User: The target is a response regulator from Chloroflexota: MADAIMIVDDDRDFRTTLHEISQDEGWGVVSTEDGYQAIQLASMSPFDLVFMDIRMPGIDGVETFLKIKETLPECMVVMMTGHADQSLIKKALREGAITCLRKPVSIEQVLEIASKALPQR
The starting nanobody, numbered sequentially along its chain, is: EVQLVESGGGLVQPGGSLRLSCAASGVTGSIYRMGWFRQAPGKGREFVATHNGLSPDGRTNYADSVKGRFTISRDNAGNSVYLQMNSLRAEDTAVYYCLFSVDGEDPDYFVKAYWGQGTQVTVSS

Folding the sequences together gives this model.
């Protein structure tokens, strides 16, 4: 399976949920907790969809998103956070993010977003 | 309930022009972003253009593949967004979807993207 989705988040439950969905849907999923590693992964493999946590140690999700856009300008990046950090959310939207999910992210949200981002069968 | 309706698609020859329109209704929250994405057969939805929803003179962004040929704009009220597509090419063939990013409409989102039903653009060589 080719990699289609990247998860940039340290939340084990979300990673587990997405991997379970990926088995049923035939998706390729790669996960990382590190924004710098996410940028590196994006430079080595094409992704259709990235789920990006806004708050991360080191480089934040908005800066990570901007760097990923340099190599994957057509990739759909979906922001997520458990915190109502309005300044980071507004920064992400200003820089081109289209949505920001409230964590925890549900299976229904993942399926709806993936249906937009991934190739149709 | 937020509803988006696209229109303006059709069949056009290479080099031709089309103007897409998208009208939003049922919006009760704050519109942060308006935009257009497109989906060709066998691909996911890809970015085309966005407009800052905060003002009519707001910042715009374009995919490199459409810069200089496509222009995004909005009405003064901020409930409609348009895409003027000039110098169309075969590779522009796709279903075009408008998008509004809205705050305050769904408790499971800080900002939720709403999509229209899509309008087909076919550029036939």
């Amino acid at each position: 399976m080719a990699d289609a989705i990247m998860i940039v988040d340290d939340d084990r439950d979300f990673r587990t949920t997405l991997h379970e969905i990926s088995q049923d849907e035939g998706w390729g999923v790669v996960s990382t907790e590190d924004g710098y590693q996410a940028i590196q992964l994006a430079s080595m493999s094409p992704f259709d969809l990235v789920f990006m946590d806004i708050r991360m140690p080191g480089i934040d999700g908005v800066e990570t998103f901007l760097k990923i856009k340099e190599t994957l300008p057509e990739c759909m990046v979906v922001m997520m956070t458990g915190h109502a950090d309005q300044s980071l959310i507004k920064k992400a939207l200003r820089e081109g993010a289209i949505t920001c999910l409230r964590k925890p992210v549900s299976i229904e949200q993942v399926l709806e977003i993936a249906s937009k981002a991934l190739p149709q069968r | 309930e937020v509803q988006l309706v696209e229109s303006g698609g059709g069949l056009v020859q290479p080099g031709g022009s089309l103007r897409l329109s998208c009208a939003a209704s049922g919006v009760t929250g704050s519109i942060y972003r308006m935009g257009w994405f497109r989906q060709a057969p066998g691909k996911g939805r890809e970015f085309v253009a966005t407009h800052n929803g905060l003002s009519p003179d707001g910042r715009t962004n374009y995919a490199d593949s459409v810069k200089g040929r496509f222009t995004i704009s909005r009405d003064n009220a901020g409930n409609s967004v348009y895409l003027q597509m000039n110098s169309l090419r075969a590779e522009d063939t796709a279903v075009y979807y408008c998008l509004f990013s809205v705050d305050g409409e769904d408790p499971d989102y800080f900002v939720k993207a709403y999509w229209g039903q899509g309008t087909q653009v076919t550029v036939s060589s």

Advisor: Every structure and effect on binding here is a computational prediction, not a measurement.

User: What do D108P and A113N do in CDR3?

Advisor: The variant is predicted to bind much worse, with no reliable pose. Binder Asp108 makes backbone hydrogen bonds to target Arg102 and Gln109, while binder Ala113 rests against target Ile98. Proline may disturb that backbone pairing, though either mutation could be responsible.

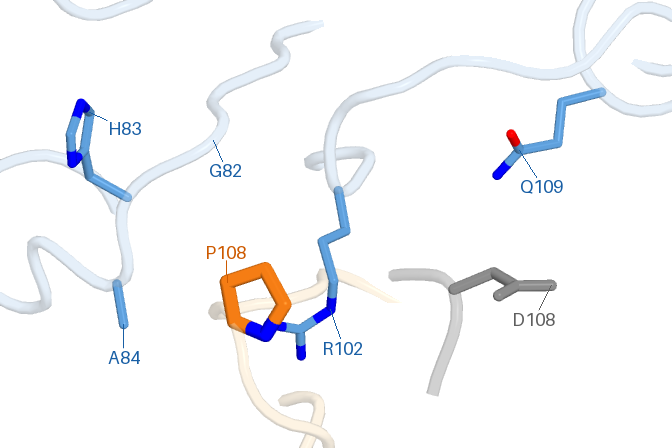
D108P overlaid on the earlier pose near target Arg102 and Gln109, with the old side chain gray, the new one orange and target residues blue. Each close-up shows one of several predicted models, with close polar atoms joined by dashes; the description keeps to bonds found in a majority of the models.

User: What about F110W in CDR3?

Advisor: The modelled interface improves, making this the running best. Like phenylalanine, tryptophan nestles among target Thr81, His83, Ala84, Ile89, Cys100 and Arg102. It adds a hydrogen bond to the Thr81 backbone, a plausible source of the gain. Binder Arg33 also trades a backbone bond with target Leu93 for bonds with Gly96 and Ala97.

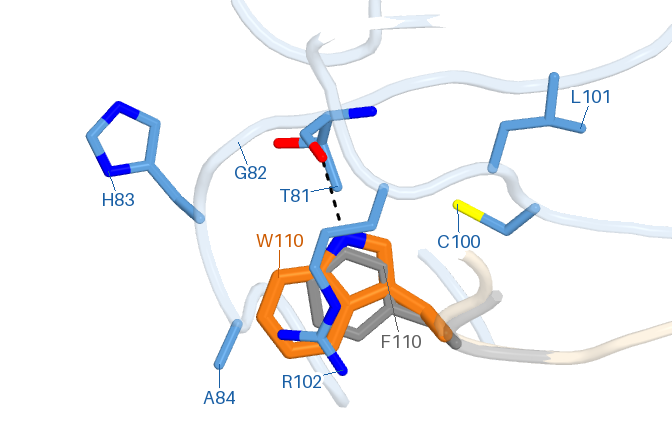
F110W beside target Thr81, His83, Ala84 and Cys100.

User: And R33D, R59Q and S101Y, one in each CDR?

Advisor: The variant ranks far lower and has no dependable pose. The mutations remove side chains that bond to the target: Arg33 to the Gly96 and Ala97 backbone, Arg59 to Glu95 through a salt bridge, and Ser101 to the Ile98 backbone. Their effects cannot be separated.

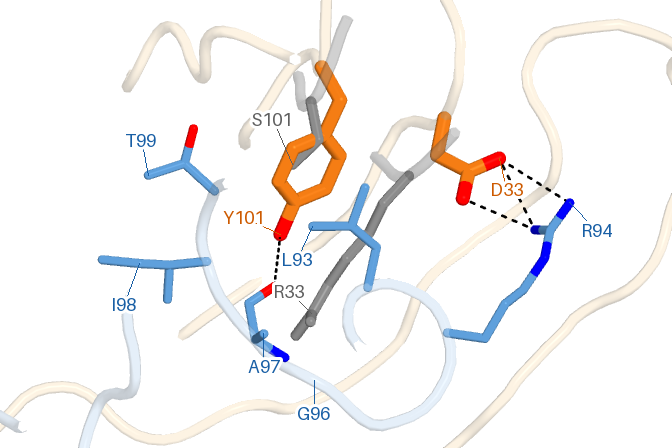
R33D and S101Y near target Gly96, Ala97 and Ile98.

User: How do S101M and A113L fare in CDR3?

Advisor: Predicted binding is much worse, and the pose is uncertain. Both small binder residues touch target Ile98, so larger replacements may crowd it. Methionine also lacks serine's hydrogen-bonding hydroxyl.

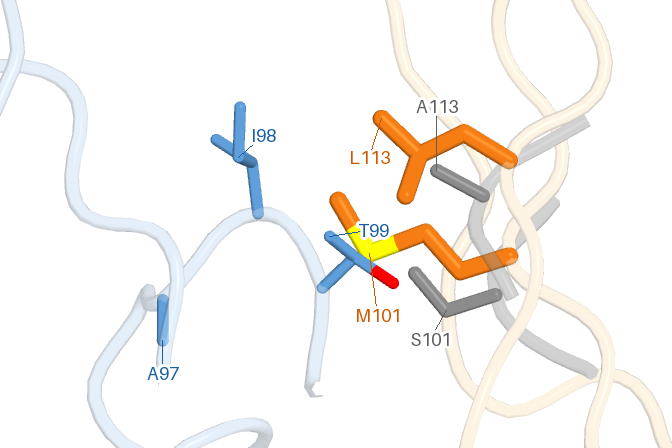
A113L and S101M near target Ile98 and Thr99.

User: What does K112R do in CDR3?

Advisor: It ranks about the same and is not kept. The lysine only grazes target Thr99, whereas arginine forms a salt bridge with target Glu112, which also gains a hydrogen bond from binder Tyr109. These added contacts bring no clear predicted benefit.

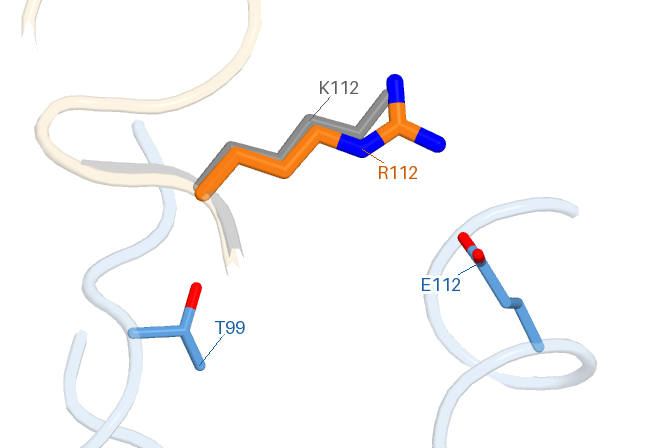
K112R with target Thr99 and Glu112.

User: What about D108K, V111N and A113G, all in CDR3?

Advisor: This is a far poorer predicted binder, with no convincing pose. Binder Val111 lies against target Leu93 and hydrogen-bonds through its backbone to Thr99 and Cys100. Asparagine may suit that hydrophobic spot badly, but lysine near target Arg102 or the lost alanine methyl could also matter.

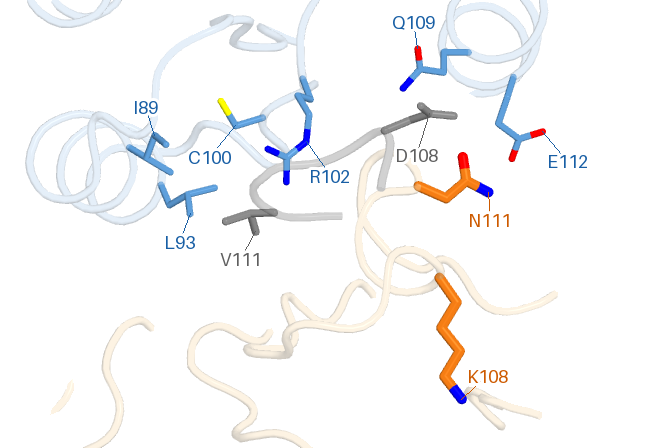
V111N and D108K overlaid on the earlier pose near target Leu93, Cys100 and Arg102.

User: And S101I with D108E?

Advisor: The modelled interface deteriorates sharply. Binder Glu108 keeps the backbone bonds to target Arg102 and Gln109. Binder Ile101 touches target Ile98 but loses serine's hydrogen bond, and binder Arg33 lets go of target Gly96 and Ala97. A bulky hydrophobe at 101 is a plausible cause, though it is not isolated.

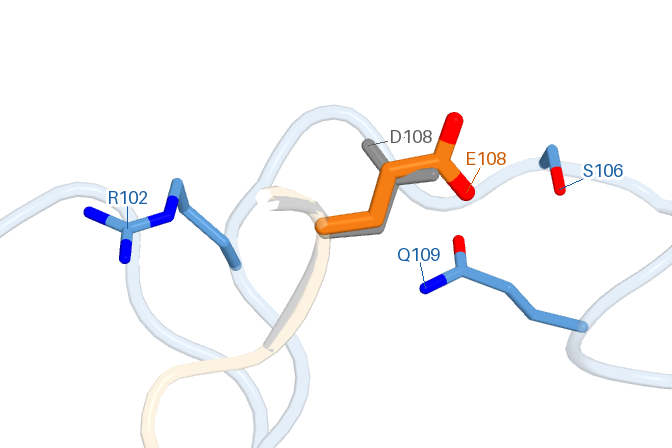
D108E near target Arg102, Ser106 and Gln109.

User: How does Y109P with A113G turn out in CDR3?

Advisor: It ranks far lower, without a trustworthy pose. Binder Tyr109 normally leans on target Leu101 and Gln109. Proline removes that ring and constrains the backbone, while glycine drops the methyl facing target Ile98; either could hurt.

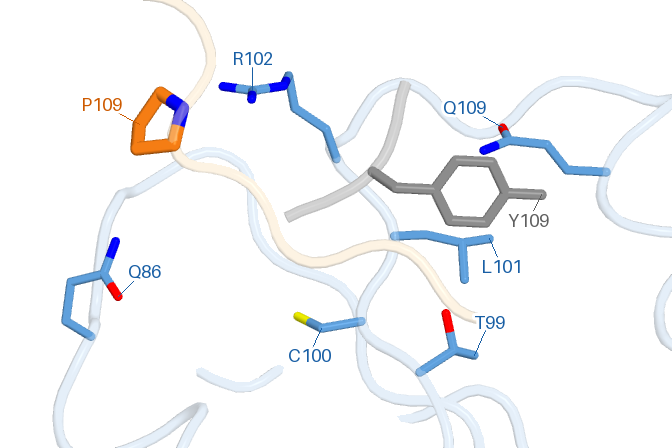
Y109P overlaid on the earlier pose near target Leu101 and Gln109.

User: What about Y32I in CDR1, with R59D and Y109G?

Advisor: The variant is predicted to bind much worse, and its placement is unresolved. It gives up binder Tyr32's ring against target Lys90 and Leu93, binder Tyr109's ring against target Leu101, and the salt bridge to target Glu95. No single loss can be blamed.

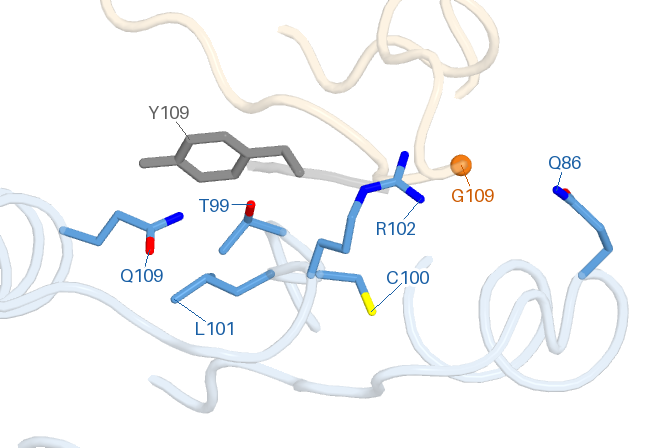
Y109G overlaid on the earlier pose near target Leu101 and Gln109.

User: And R59E with D108G?

Advisor: This is a better predicted binder and becomes the running best. Binder Glu59 exchanges the salt bridge with target Glu95 for contact with Arg94, whose positive charge may suit it. Binder Gly108 keeps both backbone bonds, which evidently need no side chain. Binder Arg33 loses its bonds to target Gly96 and Ala97 and settles against Leu93. Neither mutation can be credited alone.

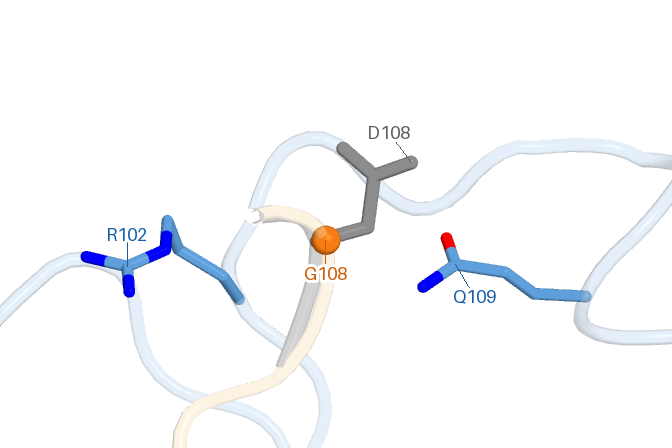
D108G beside target Arg102 and Gln109.

User: What do R33K, Y109W and A113L do?

Advisor: The variant ranks far lower, despite new contacts. Binder Lys33 bonds to the target's Leu93 backbone, Trp109 additionally reaches target Thr99 and Ile113, and Leu113 adds target Thr99. However, framework Trp115 loses target Ile98, and framework Glu46 loses target Glu74. Extra bulk may displace the framework, but the contacts don't settle it.

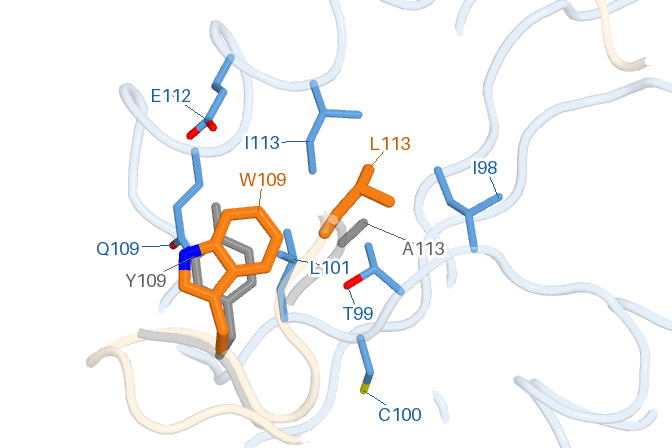
Y109W and A113L near target Ile98, Thr99, Leu101 and Ile113.

User: How about E59R, G108N and W110Y?

Advisor: Predicted binding is worse. Binder Arg59 regains the salt bridge with target Glu95, and Asn108 retains the backbone bonds. Binder Tyr110 loses target His83 and the hydrogen bond to Thr81, but gains Leu101 and a bond to Arg102. These exchanges don't reveal which mutation causes the drop.

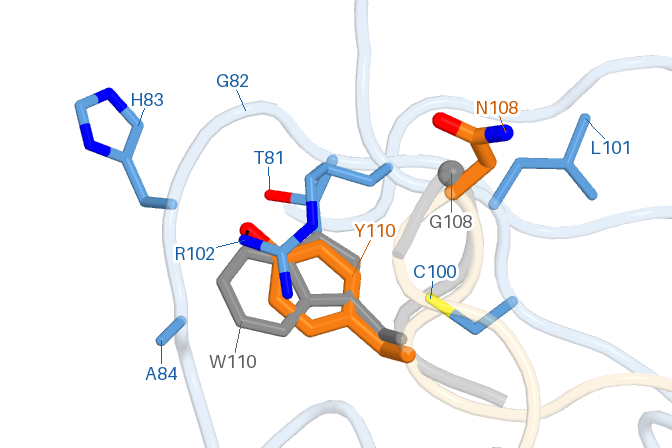
W110Y and G108N near target Thr81, His83 and Arg102.

User: What does L99V do at the base of CDR3?

Advisor: The modelled interface is essentially unchanged, so the running best stays. Valine touches target Ile98 as leucine does, suggesting that either hydrophobe is enough.

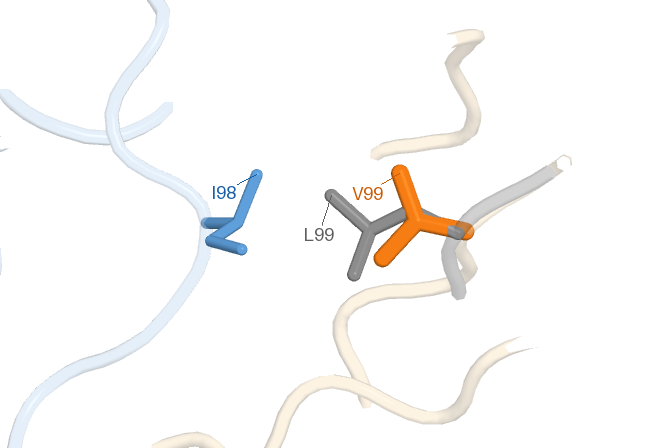
L99V beside target Ile98.

User: And R33I with W110Y?

Advisor: The variant ranks about level and is not carried forward. Binder Ile33 keeps contact with target Leu93 but loses Arg94, and binder Tyr110 again bonds to target Arg102 instead of Thr81. Tyrosine thus seems tolerable, which suggests the earlier drop involved binder positions 59 or 108.

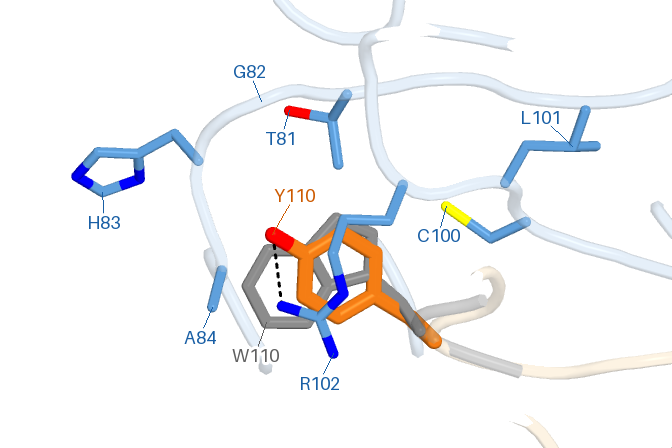
W110Y among target Thr81, His83, Leu101 and Arg102.

User: What about R33K with Y109K?

Advisor: It is a much poorer predicted binder, lacking a reliable pose. Binder Arg33 lies against target Leu93 and Arg94, and Tyr109 against target Leu101 and Gln109. Swapping the ring for a charge may be costly, though lysine at 33 appears only in low-ranking variants too.

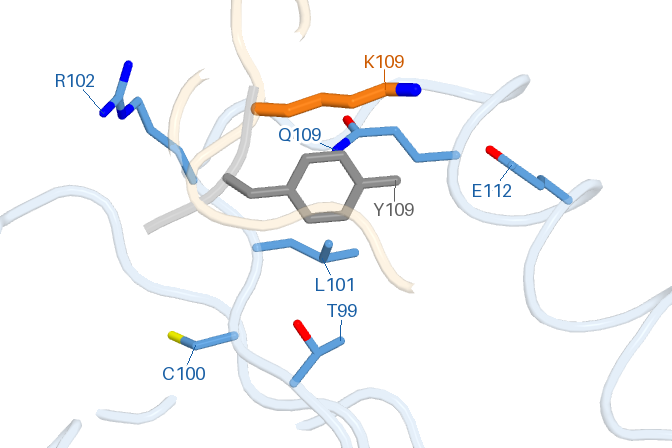
Y109K near target Leu101, Gln109 and Glu112.

User: How do N52D and S55V in CDR2 fare with S101D?

Advisor: The modelled interface improves, giving a new running best. Binder Asp52 forms a salt bridge with target Lys90, where asparagine had no lasting contact; position 55 has none before or after. Binder Asp101 loses serine's hydrogen bond and only brushes the target, while binder Arg33 gains bonds to the target's Ala97 and Ile98 backbone. The framework gains contact with target Glu74 but loses some with Met76 and Lys116. The salt bridge is a plausible contributor, though no mutation is isolated.

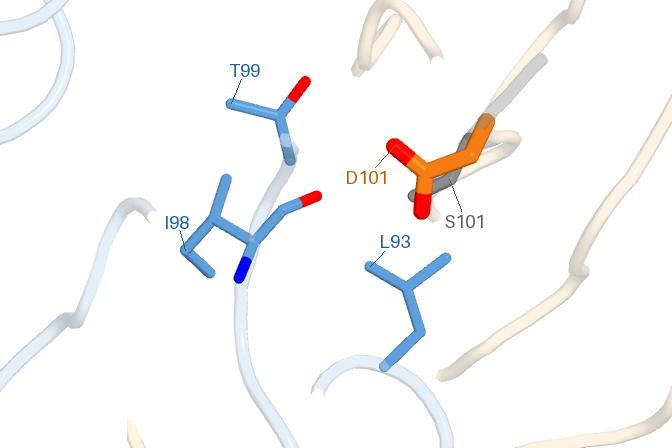
S101D near target Leu93, Ile98 and Thr99.

User: Which design is best overall?

Advisor: The one carrying N52D, S55V, R59E, S101D, D108G and F110W, which ranks far above the start and has a confidently predicted interface: EVQLVESGGGLVQPGGSLRLSCAASGVTGSIYRMGWFRQAPGKGREFVATHDGLVPDGETNYADSVKGRFTISRDNAGNSVYLQMNSLRAEDTAVYYCLFDVDGEDPGYWVKAYWGQGTQVTVSS

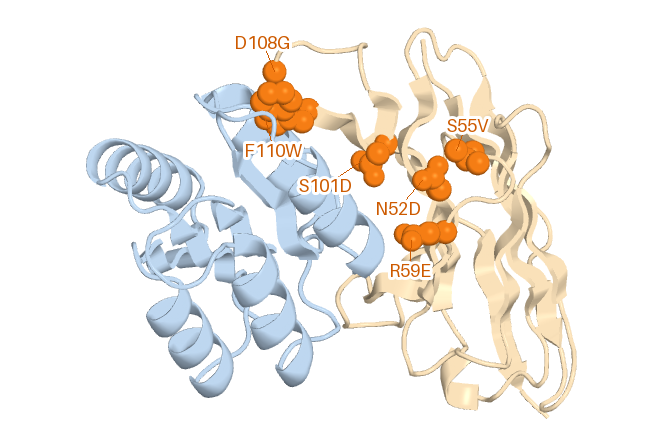
The final complex, with the target pale blue, the binder pale orange and side chains that differ from the start as orange spheres.

User: What does this target want from a binder?

Advisor: The predictions favor a CDR3 that pairs its backbone with target Cys100 and Arg102 through binder positions 108, 110 and 111, with glycine sufficient at 108. Position 110 suits a large aromatic. Tryptophan, bonding to target Thr81, is the only mutation that improves the ranking alone, while tyrosine appears tolerated.

They also favor hydrophobic cover for target Ile98 from binder Phe37, Leu99 or Val99, Ala113 and Trp115, and for target Leu93 from binder Tyr32 and Val111. Binder Tyr109 covers target Leu101, and Arg33 bonds to the target backbone, though isoleucine there seems acceptable. Acidic residues at binder 52 and 59, facing target Lys90 and Arg94, accompany gains.

The changes to avoid are proline within the paired CDR3 stretch, bulky hydrophobic or aromatic residues at binder 101, and replacement of Tyr109 or Ala113. All such variants rank far lower, although each carries several mutations. Extra contacts alone do not guarantee better predicted binding.